Engineer: The target is HxsD, a His-Xaa-Ser system protein from Legionella, or possibly one domain of it.

Its sequence is: MSEEKKQDLRDWIEIINTSTYSLNAIKKVCYKFSSAFSVKLEKTDKEHVKVIFKFNEPITEAQLDLLKQRFHQELLDQDLREIVFKETEGVRNLILAHAFSKTTLIEPESSHD

The starting design, a 63-residue minibinder, is: QSVKEEVIEFLEEKLSKEKIEKYLPLFKFLKSEVENGKYENYSKEDYPEFVYAIELLEEILNR

Folding the sequences together gives this model.
Amino acid sequence: MSEEKKQDLRDWIEIINTSTYSLNAIKKVCYKFSSAFSVKLEKTDKEHVKVIFKFNEPITEAQLDLLKQRFHQELLDQDLREIVFKETEGVRNLILAHAFSKTTLIEPESSHD
Amino acid sequence: QSVKEEVIEFLEEKLSKEKIEKYLPLFKFLKSEVENGKYENYSKEDYPEFVYAIELLEEILNR
Repeated sequence: MSEEKKQDLRDWIEIINTSTYSLNAIKKVCYKFSSAFSVKLEKTDKEHVKVIFKFNEPITEAQLDLLKQRFHQELLDQDLREIVFKETEGVRNLILAHAFSKTTLIEPESSHD
Repeated sequence: QSVKEEVIEFLEEKLSKEKIEKYLPLFKFLKSEVENGKYENYSKEDYPEFVYAIELLEEILNR
């Protein structure tokens, strides 16, 4: 860490209620952002996760605002994708299970390679 | 399409028309997200499954 040559590392800490965004969505978005930032997750209790951004150099207020907007937008988008994927999973599985049964001789086990 | 028709009949037995009308736009949303590069962590098999589900559900609603 820089001692005195630059400003102290800045943290941006966001506490997220997992009833608002799924834990999986939070993890995936944090992973995406970790390619560009130091991002850490801490579970604070059963319903909350703390997301911690650490910056090697101080960032401007405008840069932080942009990061917040992008992070929250990605959270919303990812949570929506996962909700919709989950909502449709049962129907998709029904289709696949039945189609496989018909294409593999109508038995529970496959008889083809 | 005897396999397709049997899957359609099975889906009609398991799902109300109301649920089919709910699911169709959801599959269309997922398909669109993949096509626009916004859903990067789907499996390669998910996209054809979305397309097939849309085809089946649309056919049911058009009966």

Where does it sit?

Analyst: On a helical stretch of the target from D77 to K102, where nonpolar residues such as V84, F85, V91 and I95 lie among charged ones. All three binder helices reach it. Structures and outcomes here are computed rather than measured, with each effect judged by comparing predicted interfaces.

Engineer: The first round changes the binder's second helix: K to A at position 22 and F to M at position 27. K22 forms a salt bridge with target E87, and F27 rests against T88, V91 and R92. What happens?

Analyst: The variant ranks worse, and its placement on the target is uncertain. Losing either the charge pair or the broad ring could be responsible, so the starting design remains the current lead.

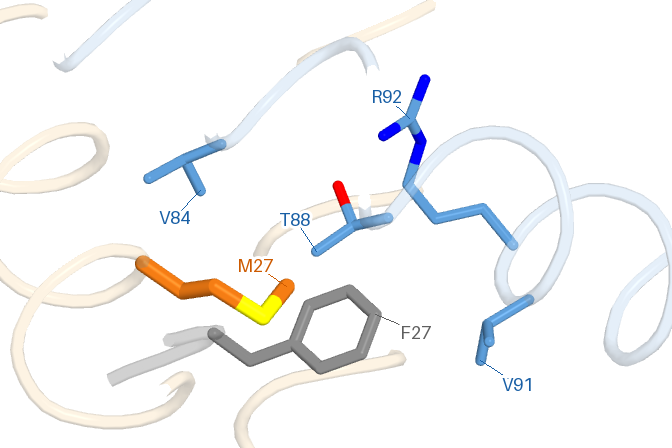
F to M at position 27 near T88, V91 and R92, with the old side chain gray, the new one orange and target residues blue. Here and below, any dashes link polar atoms that lie close in one sampled model; the text goes by what most predictions agree on, which may be fewer bonds.

Engineer: What about F to Q at position 10, F to V at position 29 and E to Y at position 33? F10 touches target L94 and H98, F29 covers L80, R81 and V84, and E33 pairs with R81.

Analyst: Together they are expected to hurt, and no reliable arrangement emerges. Two rings and a salt bridge go at once, so the cause can't be singled out.

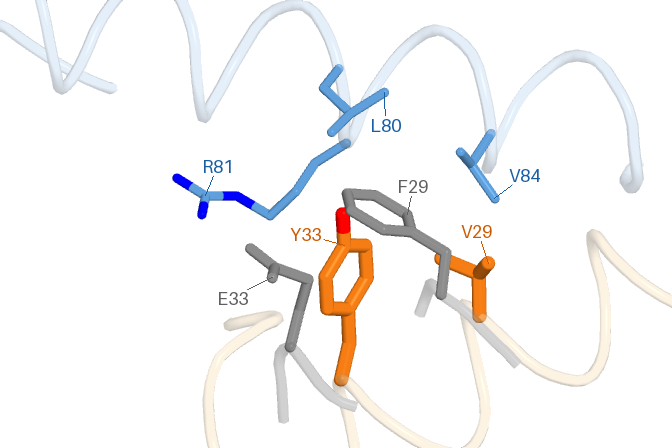
F to V at position 29 and E to Y at position 33, beside target L80, R81 and V84.

Engineer: And V to I at position 7, in the first helix, where valine meets target I95 and H98?

Analyst: It ranks about the same and isn't kept. Isoleucine also reaches target A99, but binder K38 loses its backbone hydrogen bond to R81, and binder E49 packs less against R92. The gain and losses may cancel.

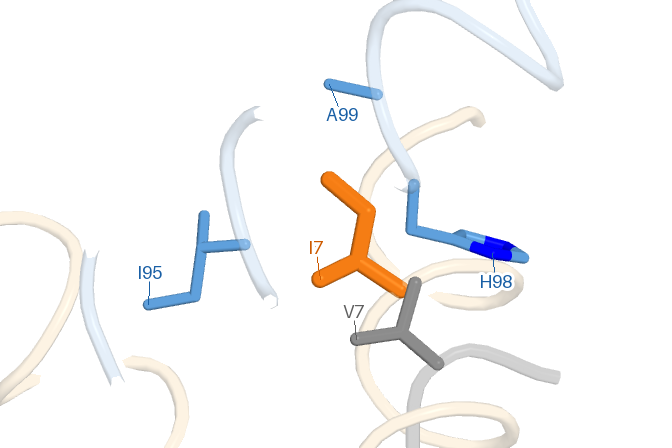
V to I at position 7, with target I95, H98 and A99.

Engineer: Next come L to F at position 30 and L to Q at position 56. L30 lies against target V84, F85 and T88, and L56 against I95.

Analyst: That pair ranks worse, with no dependable pose. The ring may crowd its neighbors, or polar glutamine may be a poor partner for I95.

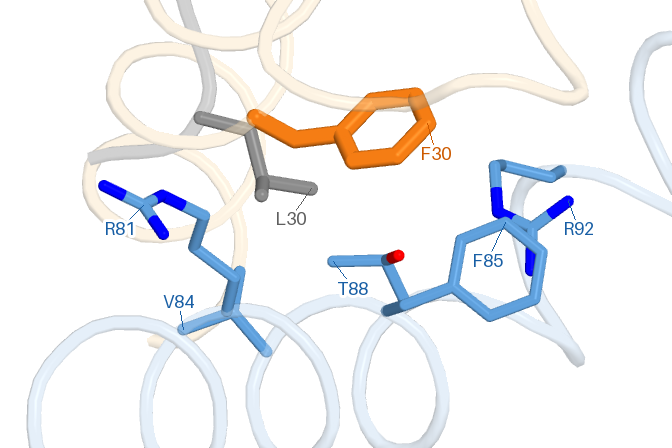
L to F at position 30, among target V84, F85 and T88.

Engineer: Suppose we take L to M at position 11, which touches target I95, with E to Y at position 33, the partner of R81.

Analyst: The result ranks worse, and where it docks is unclear. Tyrosine can't supply a negative charge for R81, though the more flexible methionine could also be the cause.

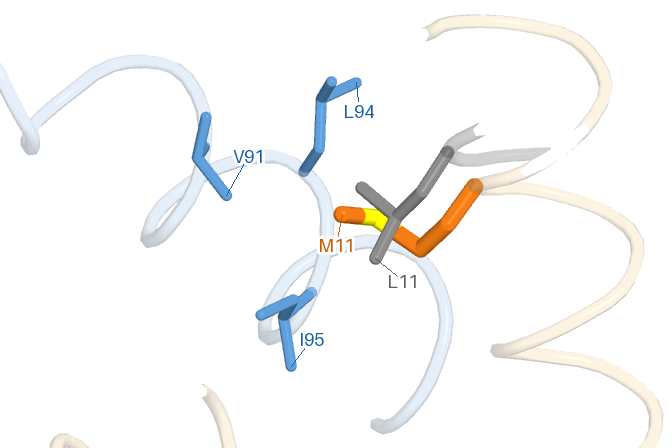
L to M at position 11, near target V91, L94 and I95.

Engineer: How does L to F at position 26 fare alone? That second-helix leucine sits against target V84 and T88.

Analyst: It is expected to hurt, leaving no trustworthy placement. A rigid ring probably fits this spot less well than branched leucine.

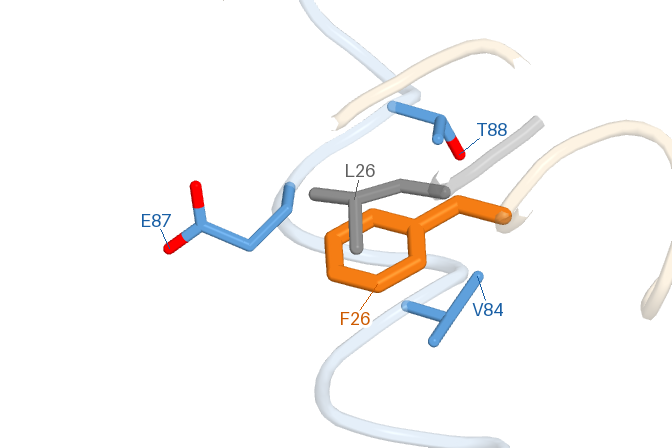
L to F at position 26, with target V84, E87 and T88.

Engineer: Now V to L at position 3, F to L at position 29 and E to Q at position 33. V3 touches target K102, while the other two meet the patch around R81.

Analyst: This also ranks worse, without a settled pose. Every variant so far that removes the charge of E33 has fallen behind, which suggests its salt bridge matters, but none changes it alone.

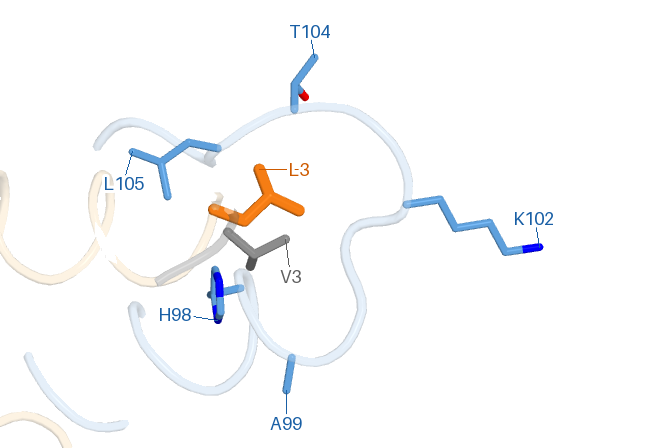
V to L at position 3, near target H98, A99 and K102.

Engineer: What of K to T at position 38 and F to M at position 50? K38, in a loop, makes a backbone hydrogen bond to target R81. F50, in the third helix, contacts F85 and R92.

Analyst: They are expected to hurt, and the predicted complex is unreliable. Methionine may miss the flat surface a ring offers those residues, or threonine may reshape the loop.

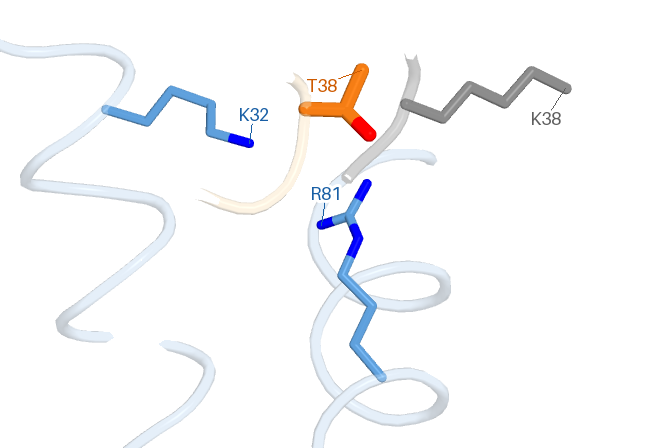
K to T at position 38, with target K32 and R81.

Engineer: Consider F to Y at position 10, Y to W at position 23 and L to Y at position 30. The old residues touch target L94 and H98, V91, and the patch around F85, respectively.

Analyst: The combination ranks worse and can't be placed with confidence. All three side chains grow, so crowding is plausible. The starting design is still the current lead.

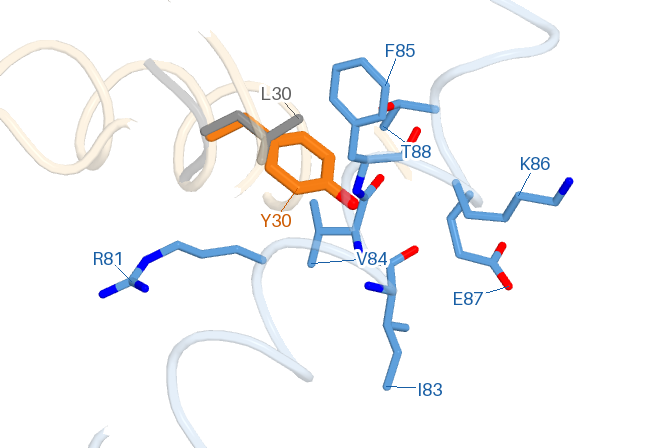
L to Y at position 30 near target V84, F85 and T88, with the variant overlaid on the earlier design's pose.

Engineer: Then there is E to T at position 49, in the third helix. The glutamate lies against target R92 and L96 and forms a salt bridge with R92.

Analyst: That ranks far better and becomes the current lead. Threonine gives up the salt bridge but still touches both residues. Binder Y42 gains contact with target F85, while binder V7 loses I95. A short, uncharged side chain may let the helix settle more comfortably, though the contacts don't explain so large a gain.

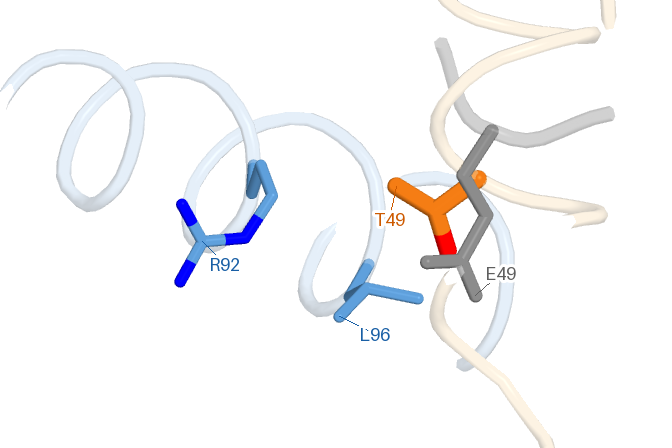
E to T at position 49, beside target R92 and L96.

Engineer: On that design, what do E to A at position 6 and Y to D at position 52 do? E6 pairs with target K102, and Y52 leans on I95.

Analyst: The variant ranks far worse. Neither new residue keeps steady contact with the target, and binder K38 loses its hydrogen bond to R81. Alanine can't pair with lysine, and aspartate puts a charge near nonpolar I95, so either could be costly.

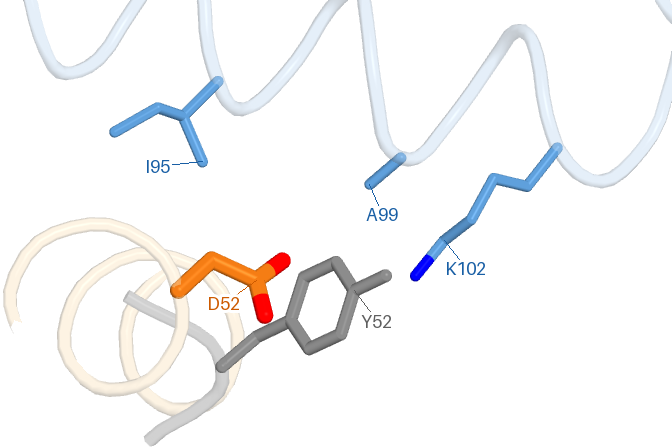
Y to D at position 52, with target I95, A99 and K102.

Engineer: How about F to Y at position 29, over target L80, R81 and V84, plus E to L at position 45, in the third helix but without a stable target contact?

Analyst: These are expected to help, and both enter the current lead. Y29 covers the same three residues, and L45 stays off the target. Binder L30 gains contact with T88, and binder E40 pairs with target K32, although binder K38 trades its hydrogen bond for an unfavorable closeness to positive R81. The added hydroxyl may suit R81's polar surroundings, but leucine could be steadying its helix.

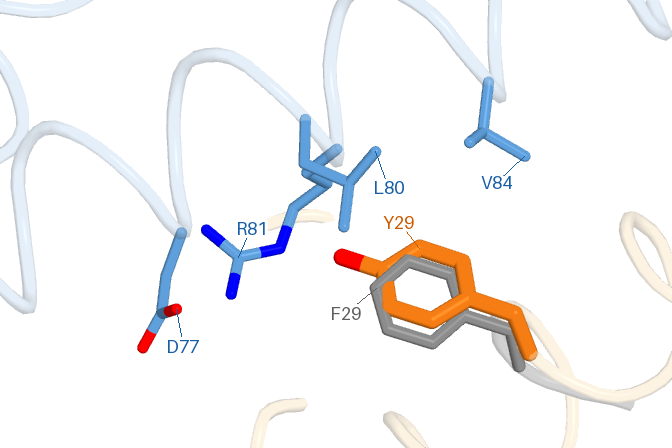
F to Y at position 29, among target D77, L80, R81 and V84.

Engineer: The next round has E to R at position 6, Y to F at position 29 and D to L at position 46. E6 pairs with target K102, Y29 covers L80, R81 and V84, and D46 touches F85.

Analyst: It ranks worse, so none is kept. F29 and L46 retain those contacts, but R6 only grazes K102, and binder E40 loses its salt bridge. Repulsion between R6 and K102 is a likely contributor, though the lost hydroxyl may count too.

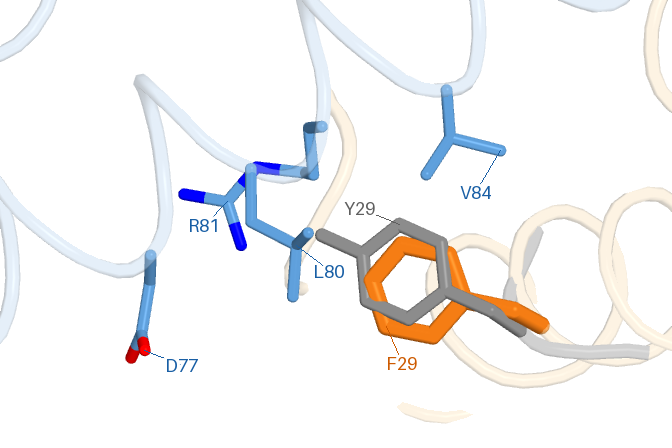
Y to F at position 29, with target D77, L80, R81 and V84.

Engineer: And F to W at position 27, K to N at position 38 and N to D at position 41? F27 meets target T88, V91 and R92, while the two loop residues lie by R81.

Analyst: The design ranks far worse, with no credible pose. The loop's charges look better matched to R81 on paper, so oversized tryptophan is a suspect, but a disturbed loop is also possible.

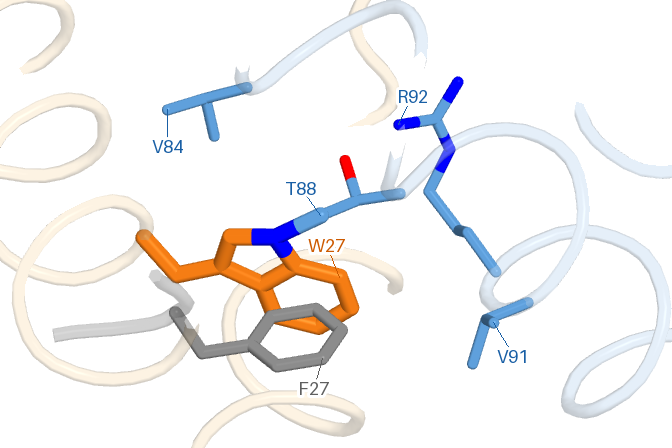
F to W at position 27, near target T88, V91 and R92.

Engineer: Take F to A at position 10, K to Y at position 22 and Y to M at position 52. F10 touches target L94 and H98, K22 pairs with E87, and Y52 contacts I95.

Analyst: This set ranks better and becomes the current lead. A10 still meets L94 and H98, Y22 lies against E87 and hydrogen-bonds to it, and M52 reaches both I95 and A99. Binder Y23 and L26 gain contact with E87, while binder L15, L30 and L56 lose V91, F85 and I95, respectively. The binder may be seating itself differently, and no single substitution can take the credit.

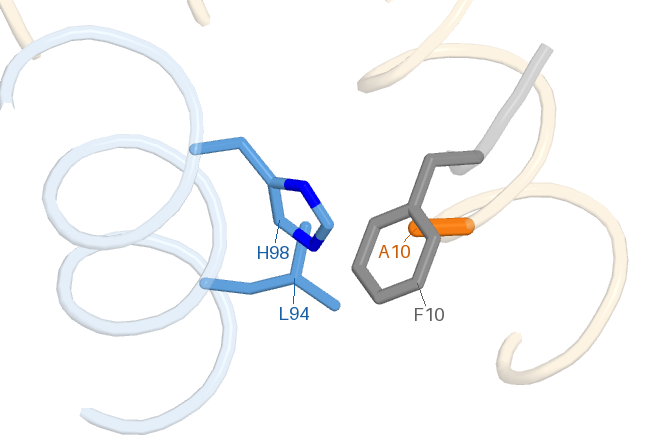
F to A at position 10, beside target L94 and H98.

Engineer: What follows from Y to R at position 22, the partner of target E87, and D to S at position 46, next to F85?

Analyst: They are expected to hurt, and the current lead stands. Despite its opposite charge, R22 doesn't hold E87, and S46 hydrogen-bonds to target E109 instead of touching F85. Binder Y29 also loses a hydrogen bond to the backbone of R81. The tyrosine ring at position 22 may offer packing that arginine can't replace, but the serine clouds that reading.

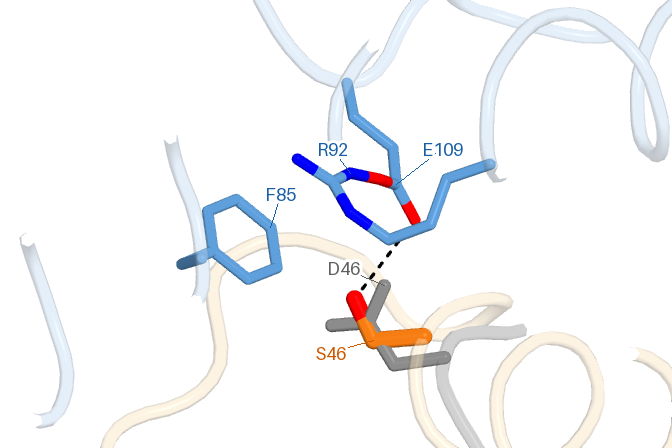
D to S at position 46, with target F85, R92 and E109.

Engineer: And K to V at position 14, in the first helix, where lysine lies along target L94?

Analyst: The ranking is essentially unchanged, so lysine stays. Shorter valine hardly reaches L94, while binder L15 regains V91, perhaps making up the difference.

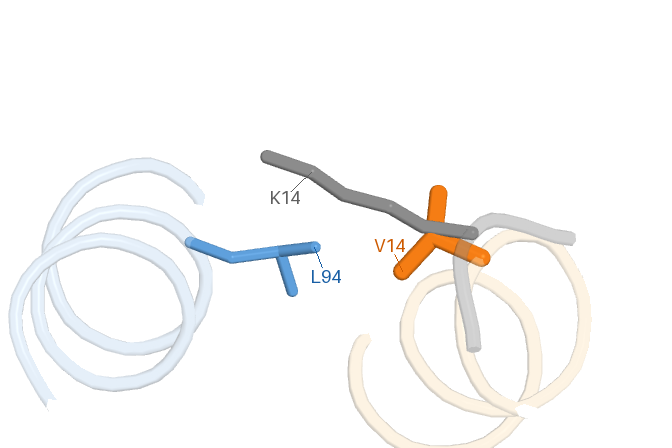
K to V at position 14, beside target L94.

Engineer: Which design comes out best overall?

Analyst: The one carrying A10, Y22, Y29, L45, T49 and M52. It ranks far better than the start, with a confidently predicted interface.

Its sequence is: QSVKEEVIEALEEKLSKEKIEYYLPLFKYLKSEVENGKYENYSKLDYPTFVMAIELLEEILNR

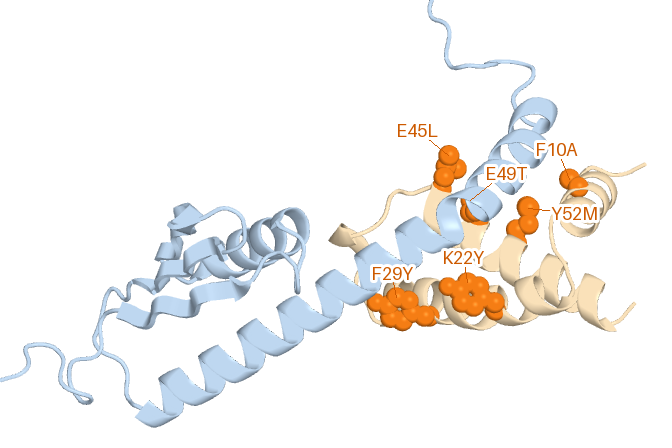
The final complex, with the target pale blue, the binder pale orange and side chains that differ from the start as orange spheres.

Engineer: So what does this target want from a binder?

Analyst: The predictions favor a nonpolar core of binder L26, F27, L30 and F50 against the target's V84, F85, T88, V91 and R92. They favor threonine over glutamate at position 49, the clearest single gain, and leucine over phenylalanine at position 26.

Other preferences come from combined substitutions and are less certain. The best design has glutamates at positions 6 and 33 for target K102 and R81, and tyrosines at positions 22 and 29 that both pack and hydrogen-bond, to E87 and R81's backbone respectively. Small alanine at position 10 faces L94 and H98, and flexible methionine at position 52 covers I95 and A99.

The predictions argue against enlarging the core residues, placing a charge beside I95 or facing K102 with another positive charge. Nor do they favor every salt bridge: near R92 and E87, the best design makes contact through uncharged side chains.